# Designing a minibinder against an Acidocella acetyltransferase

The target is a GNAT family N-acetyltransferase from an unclassified Acidocella, possibly just one domain of the protein.

Target sequence: MSLTARRAAAADAALLLRLSRDFHLEDGSPLDAAAEATIAHVAAGEPLAPAYILELDGETAGFFILTLGYSVENGGADGFIDDLYLRPELRGRGLGRRAVELAIAAARELGIRALLLEVEAPNQRAYDLYRKMGFTDTKRRLLRQVIAAD

The site includes a helical stretch bearing Arg18, Arg21, Asp22, Leu25 and Glu26, a strand bearing Glu59, and the segment from Arg87 to Arg93. A 91-residue minibinder faces it with its third and fourth helices.

Starting binder sequence: MTEEQKKKLEVLVEKFRKFVEKLEGNEELKKYMFELIDEYEDGDVLFVMKLYDAVYDYYDENPNDEEVKKLMNEFFEIYREYVKILFEANQ

A model of the two together, with the target as the first chain:
């Protein structure tokens, strides 16, 4: 089985929304209306958040979203793997690693110089896998503050 | 895949067939779903992915119909069990 990725286009908006709903429902965090609107905006072509459709033998297999930034430290364009979803039917087959490889390839094609992802602290297995794939530990804490609109 | 797993999947495929029989309208899409079920081969991953997509397309035509929402819950229960067996077979 050969997993591939293609850049999502405006015509994929309904598909991307469907996949995102499945992803978040599985995670126990169903999308609210604001999140669905954000995903619809991403599908319509948000320049800072290119989305990709994963395919297996021409069938939709999942998706990922890269969020783009610009970093003095990283020497230019950088990005995060924001969402990465593989349909449940395809799990346990080594395709998760392949999906990350496709995200790295997409980042390279976009000229991204550094690609980041987050791993939950207790998930040592995923951490070890990403280290083997070439990700290095920044040893920094990621902190968040919600900025309310005026 | 064990013979017990194959038998469990066959039971679930028949549950999928009974589900599709309950759908009303869109006879072309229902015919496609029956074709997928009729062509089922043991543990076919593409089968369930295609069926899921077709069922979702059916739902998208009727997103506010409460009977359709109830049917989707029924489908999803069968689907989860099918996918669980696929995952276990890969361990």
């Amino acid at each position: 089985m050969s997993l591939t990725a293609r850049r999502a286009a405006a015509a994929d908006a309904a598909l991307l929304l469907r996949l995102s709903r499945d992803f978040h429902l599985e995670d126990g965090s169903p999308l609210d209306a604001a999140a669905e609107a954000t995903i619809a905006h991403v599908a319509a072509g948000e320049p800072l958040a290119p989305a990709y459709i994963l395919e297996l033998d021409g069938e939709t297999a999942g998706f990922f979203i890269l969020t783009l930034g610009y970093s003095v430290e990283n020497g230019g364009a950088d990005g995060f793997i924001d969402d990465l979803y593989l349909r449940p039917e395809l799990r346990g087959r080594g395709l998760g690693r392949r999906a990350v490889e496709l995200a790295i390839a997409a980042a390279r094609e976009l000229g991204i110089r550094a690609l980041l992802l987050e791993v939950e602290a207790p998930n040592q297995r995923a951490y070890d896998l990403y280290r083997k794939m070439g990700f290095t530990d920044t040893k920094r804490r990621l902190l968040r503050q919600v900025i309310a609109a005026d | 895949m064990t013979e017990e797993q194959k038998k469990k999947l066959e039971v679930l495929v028949e549950k999928f067939r009974k589900f599709v029989e309950k759908l009303e309208g869109n006879e072309e899409l229902k015919k496609y779903m029956f074709e997928l079920i009729d062509e089922y081969e043991d543990g076919d991953v593409l089968f369930v992915m295609k069926l899921y997509d077709a069922v979702y397309d059916y739902y998208d035509e009727n997103p506010n119909d409460e009977e359709v929402k109830k049917l989707m819950n029924e489908f999803f229960e069968i689907y989860r069990e099918y996918v669980k067996i696929l995952f276990e077979a890969n361990q």

All structures and binding outcomes here come from computation, not experiment. Each variant mutates the binder and is compared with the parent sequence, the best design so far.

## Helix 3 and its charged neighbors

Binder Asp53 forms a salt bridge with target Arg87 but also lies near the like charge of target Glu59. What happens on mutating aspartate 53 to serine?

Prediction: The mutation is computed to be strongly unfavorable, leaving no reliable binding pose. The salt bridge probably matters more than any relief from repulsion.

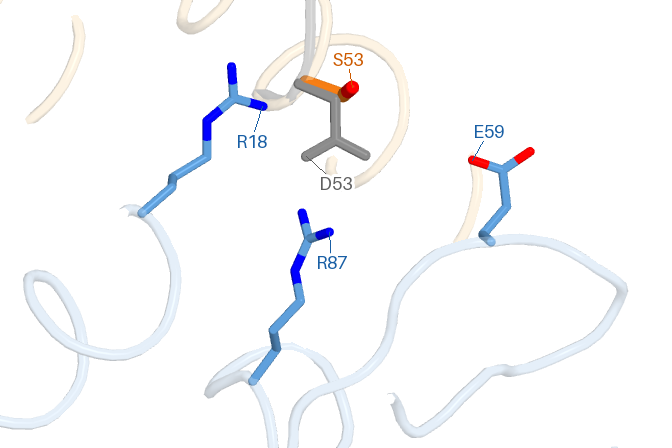
Aspartate 53 to serine, overlaid on the parent pose near target Arg18, Glu59 and Arg87, with the old side chain gray, the new one orange and target residues blue. Only one of the repeated predictions is pictured each time, with dashes for its possible hydrogen bonds; the description keeps to bonds found in a majority of the models.

What about aspartate 53 to asparagine, which offers target Arg87 a similar shape without the charge?

Prediction: This is predicted to be very harmful, and the binder finds no convincing placement. Since shape is nearly preserved, the negative charge seems to be what counts.

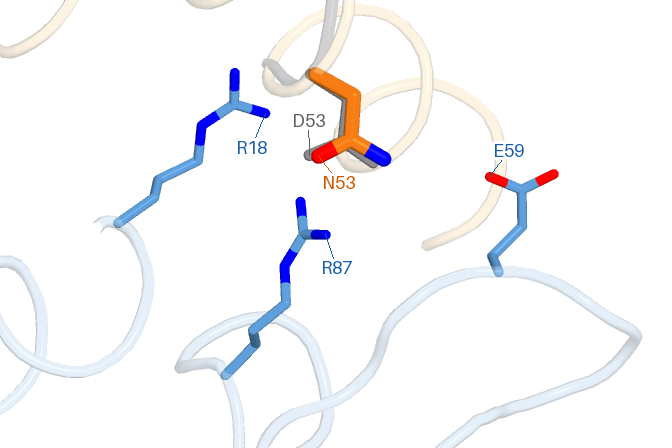
Aspartate 53 to asparagine, overlaid on the parent pose near target Arg18, Glu59 and Arg87.

Binder Tyr52 hydrogen-bonds to target Asp22, while binder Gln91 grazes target Gly92. How does tyrosine 52 to leucine fare with glutamine 91 to methionine?

Prediction: The pair is computed to be highly unfavorable, with no dependable pose. Leucine cannot donate a side-chain hydrogen bond, a plausible cause, though the methionine may contribute.

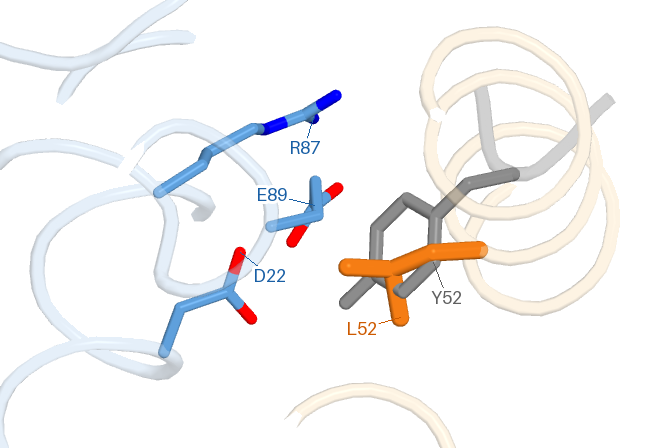
Tyrosine 52 to leucine, with target Asp22, Arg87 and Glu89.

Binder Tyr56 rests against target Arg18, and binder Asn90 against target Gly92 and Arg93. What follows from tyrosine 56 to glutamate plus asparagine 90 to histidine?

Prediction: Together they are predicted to be severely harmful, and the docking becomes uncertain. Glutamate might pair with arginine, but it gives up the ring's broad packing surface. Either mutation could be responsible.

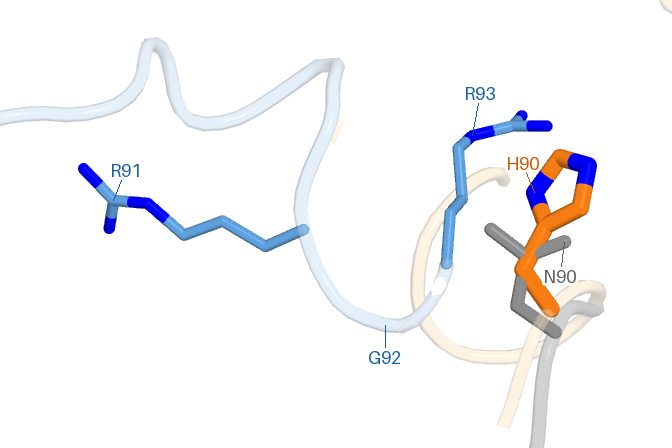
Asparagine 90 to histidine, overlaid on the parent pose near target Arg91, Gly92 and Arg93.

Binder Leu46 and Lys50 both lean on target Glu59. Does that spot suit leucine 46 to histidine and lysine 50 to phenylalanine?

Prediction: This variant is computed to be strongly unfavorable and has no settled pose. Two rigid rings may fit poorly there, and a positive charge near the glutamate is gone.

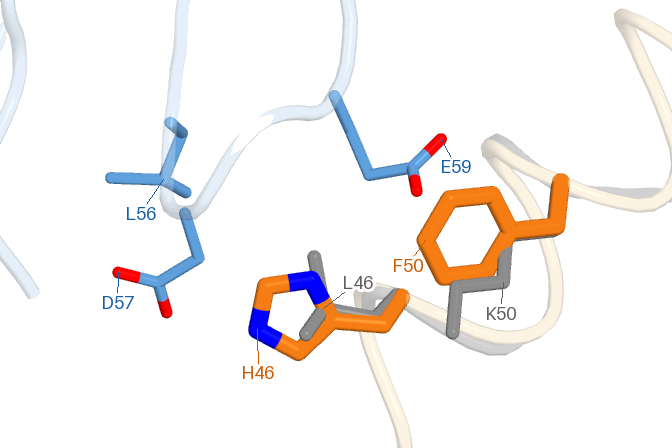
Leucine 46 to histidine and lysine 50 to phenylalanine, overlaid on the parent pose near target Leu56, Asp57 and Glu59.

Binder Asp53 pairs with target Arg87, and binder Asn90 touches target Gly92 and Arg93. What of aspartate 53 to leucine with asparagine 90 to glutamine?

Prediction: The combination is predicted to be very harmful, with no credible complex. Losing the aspartate's charge could explain this, as in the earlier variants, so little is learned about the glutamine.

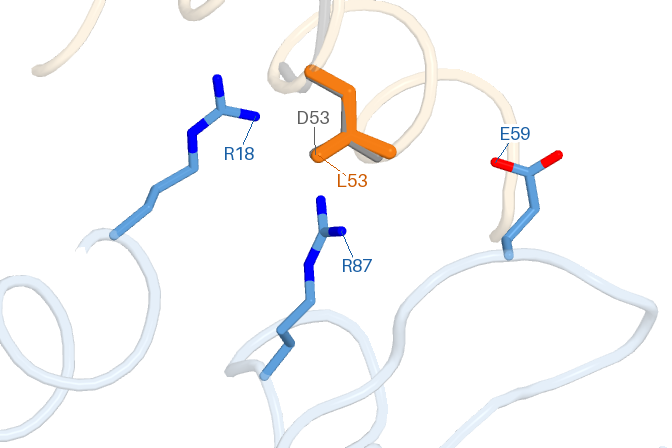
Aspartate 53 to leucine, overlaid on the parent pose near target Arg18, Glu59 and Arg87.

## Helix 4 and the margins of the site

Binder Leu86 only brushes target Glu89 and Arg93. What does leucine 86 to histidine do?

Prediction: It is computed to be highly unfavorable, and the pose becomes unreliable. Such light contacts do not explain the result; perhaps the leucine supports the binder's own fold.

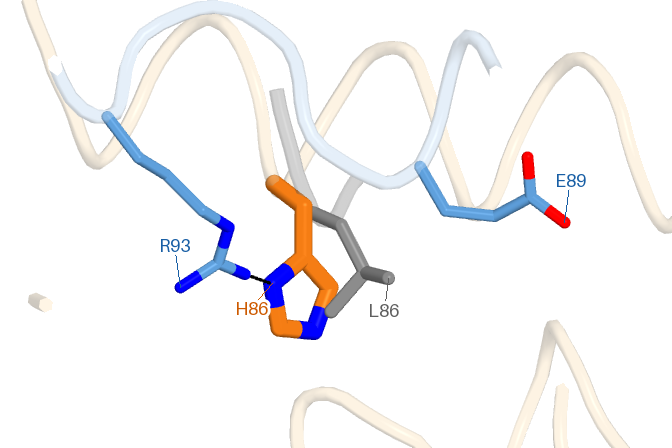
Leucine 86 to histidine, with target Glu89 and Arg93.

Binder Asp57 forms a salt bridge with target Arg18, and binder Phe87 covers target Arg91 and Gly92. How do aspartate 57 to serine and phenylalanine 87 to threonine compare?

Prediction: The pair is predicted to be harmful. Neither new residue keeps a steady target contact, probably for lack of charge or reach. Target Arg18 also loses its bridge to binder Asp60 and gains one to binder Asp53.

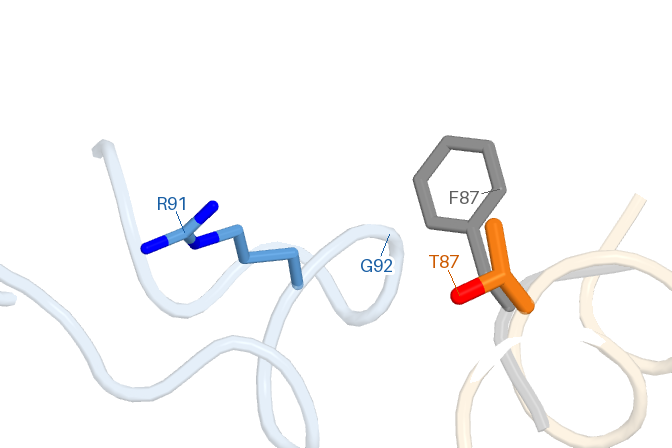
Phenylalanine 87 to threonine, with target Arg91 and Gly92.

Binder Glu66, on helix 4, has no lasting contact with the target. What is the effect of glutamate 66 to lysine?

Prediction: The charge reversal is predicted to be harmless, leaving things about the same. The lysine also stays clear of the target, which likely explains the tolerance. The parent sequence is retained.

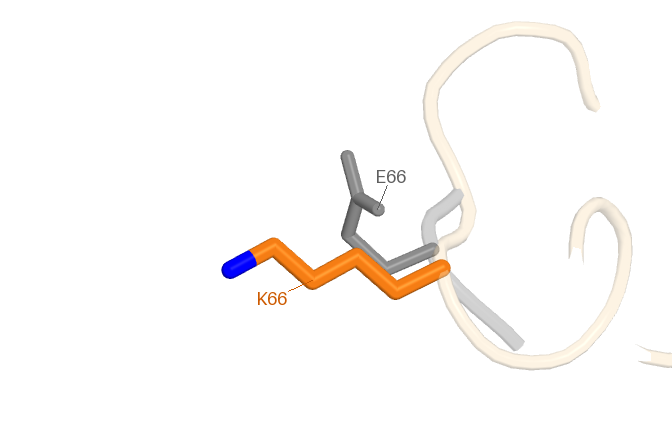
Glutamate 66 to lysine, with no target residue close enough to draw.

## Around the target's Arg87 to Arg93 segment

Binder Val45, on helix 3, sits against target Glu89 and Arg93. How does valine 45 to phenylalanine fare?

Prediction: This mutation is computed to be strongly unfavorable, yielding no trustworthy pose. The ring is probably too large for the space that valine fills.

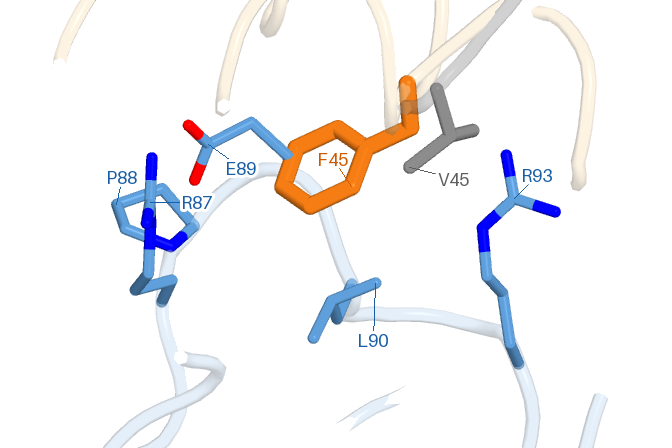
Valine 45 to phenylalanine, overlaid on the parent pose near target Arg87, Pro88, Glu89, Leu90 and Arg93.

Binder Leu46 touches target Glu59. Binder Met49 nestles against target Arg87, Glu89 and Leu90, with a backbone hydrogen bond to Arg87. What comes of leucine 46 to phenylalanine with methionine 49 to leucine?

Prediction: The two are predicted to be severely harmful, with no well-defined docking. Branched leucine may not fit where flexible methionine does, or a ring at 46 may crowd the strand.

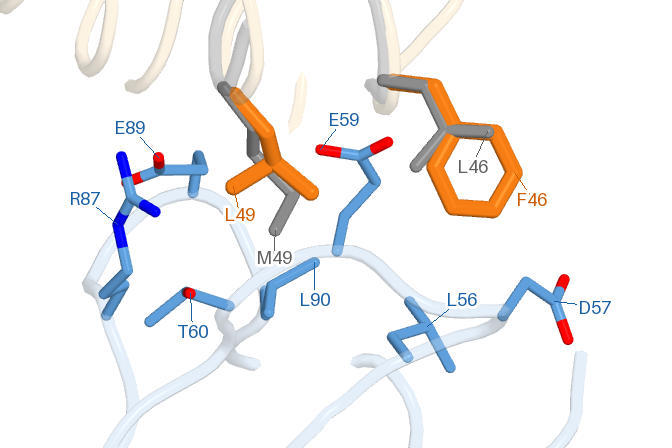
Leucine 46 to phenylalanine and methionine 49 to leucine, with target Leu56, Asp57, Glu59, Thr60, Arg87, Glu89 and Leu90.

Gln91, the binder's last residue, makes glancing contact with target Gly92. What about glutamine 91 to histidine?

Prediction: The mutation is computed to be unfavorable. Histidine makes fuller contact with Gly92, so the contacts alone do not account for the decline.

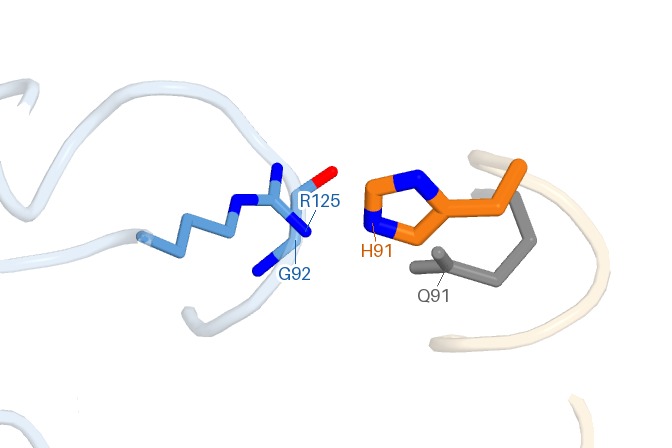
Glutamine 91 to histidine, with target Gly92 and Arg125.

Binder Val83 lies against target Pro88 and Glu89. What happens with valine 83 to isoleucine?

Prediction: It is predicted to be harmful. Isoleucine touches the same two residues, so its extra carbon may simply hold helix 4 away from the target.

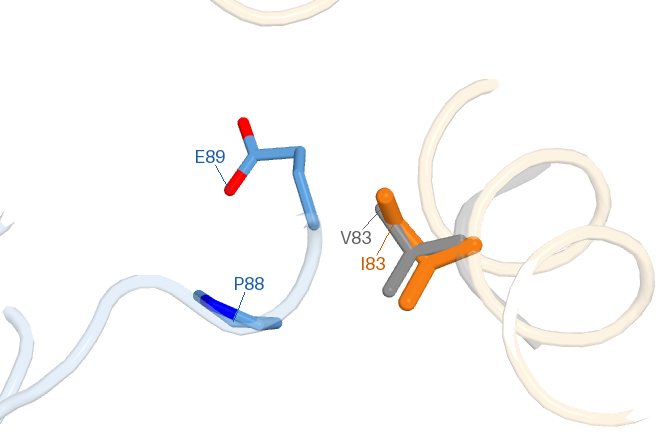
Valine 83 to isoleucine, with target Pro88 and Glu89.

## Between the target's Asp22 helix and Pro88

Binder Tyr52 hydrogen-bonds to target Asp22, while binder Arg80 has no stable target contact. What results from tyrosine 52 to histidine with arginine 80 to methionine?

Prediction: The pair is computed to be favorable, and both mutations enter the parent sequence. Histidine keeps the bond to Asp22, and methionine packs against target Glu26 and Pro88. Binder Tyr56 gains hydrogen bonds to target Asp22 and the Arg18 backbone, plus contact with Arg21, while binder Lys50 and Asn90 lose their packing. A shorter donor and an added nonpolar contact may seat the binder better, but neither mutation can be credited alone.

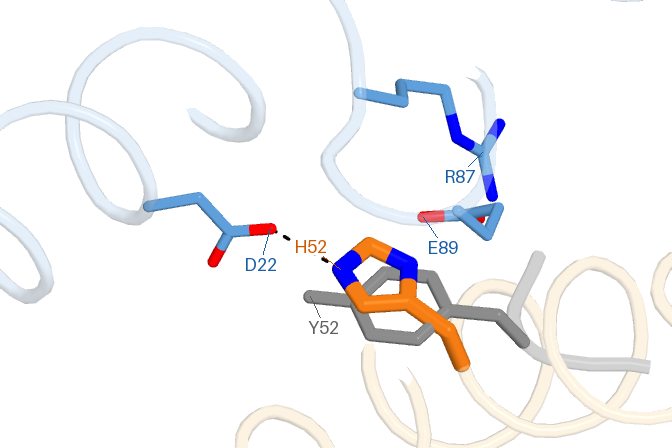
Tyrosine 52 to histidine, with target Asp22, Arg87 and Glu89.

In this parent sequence, binder Val83 still meets target Pro88 and Glu89. How does valine 83 to alanine fare?

Prediction: The mutation is predicted to be very helpful and is carried forward. Alanine keeps both contacts. Binder Leu86 now packs against target Glu89, and binder Asn90 touches target Gly92 and hydrogen-bonds to the backbone of target Arg91. A smaller side chain probably lets helix 4 settle closer, consistent with the isoleucine result.

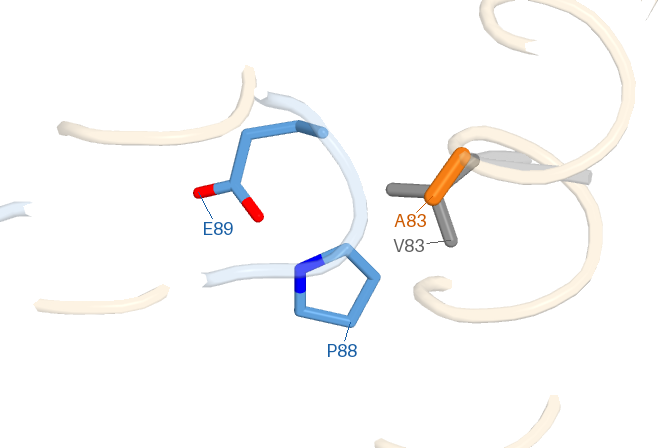
Valine 83 to alanine, with target Pro88 and Glu89.

Binder Phe76 lies across target Asp22, Leu25 and Glu26, and binder Asn90 holds target Arg91 and Gly92. What of phenylalanine 76 to glutamate with asparagine 90 to glutamate?

Prediction: This variant is computed to be strongly unfavorable. Glu90 trades the backbone bond for a salt bridge to target Arg93, while Glu76 loses the ring's packing and sits near the like charge of target Asp22. Binder Lys50 regains target Glu59, but binder His52 loses its bond to Asp22, and binder Tyr56 its bond to Arg18 and contact with Arg21. Repulsion and lost packing plausibly outweigh the new bridge.

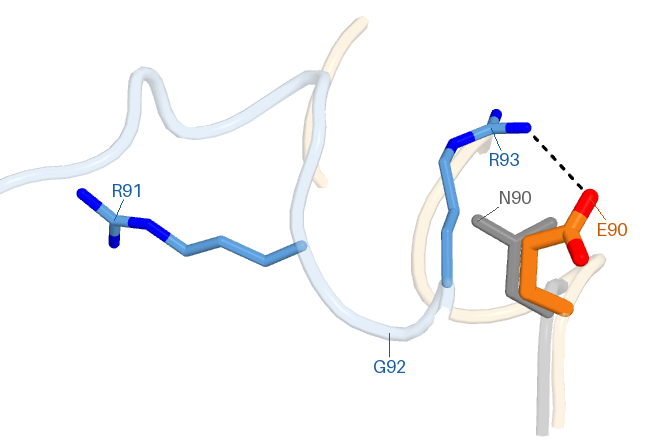
Asparagine 90 to glutamate, with target Arg91, Gly92 and Arg93.

Binder Lys50 has no steady target contact in the parent sequence, and binder Phe76 covers target Asp22, Leu25 and Glu26. What follows from lysine 50 to arginine with phenylalanine 76 to tyrosine?

Prediction: Together they are predicted to be harmful. Arg50 forms a salt bridge with target Glu59, and Tyr76 keeps target Leu25 and bonds to the Glu26 backbone, but loses its other packing. Hydrogen bonds from binder Tyr59 to target Arg21 and from binder Asn90 to target Arg91 disappear. The new polar contacts may pull the binder slightly out of place.

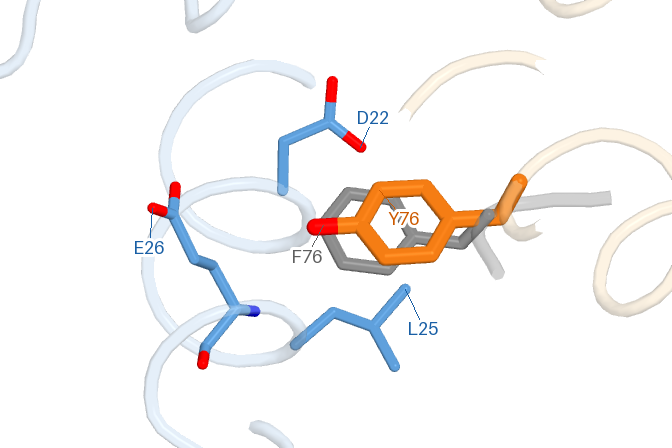
Phenylalanine 76 to tyrosine, with target Asp22, Leu25 and Glu26.

## The whole interface

The best design carries tyrosine 52 to histidine, arginine 80 to methionine and valine 83 to alanine. It is predicted to bind far better than the starting design, with a confidently modelled interface.

Final binder sequence: MTEEQKKKLEVLVEKFRKFVEKLEGNEELKKYMFELIDEYEDGDVLFVMKLHDAVYDYYDENPNDEEVKKLMNEFFEIYMEYAKILFEANQ

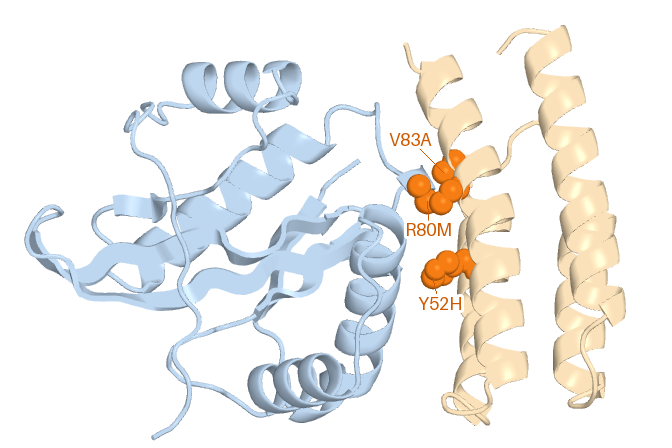
The final complex, with the target pale blue, the binder pale orange and side chains that differ from the start as orange spheres.

On binder helix 3, the predictions favor acidic residues facing the target's arginines: Asp53 above all, for Arg87, and Asp57 and Asp60 for Arg18. They favor a hydrogen-bond donor such as His52 toward target Asp22, with binder Tyr56 and Tyr59 along target Arg18 and Arg21. Compact Val45 and flexible Met49 suit the surface around target Glu89.

On helix 4, they favor nonpolar Phe76 and Met80 near target Leu25 and Glu26, and small Ala83 against target Pro88 and Glu89. Binder Tyr79 bonds to target Glu89, while binder Leu86, Phe87 and Asn90 follow the target from Glu89 to Gly92, and binder Gln91 reaches target Arg125.

The predictions disfavor neutralizing binder position 53, adding bulk at 45 or 83, and placing histidine at 86 or 91. Rings at 46 and an acid at 76 also look risky, though they appear only in paired mutations. Here a close fit seems to count for more than an extra salt bridge at the edge.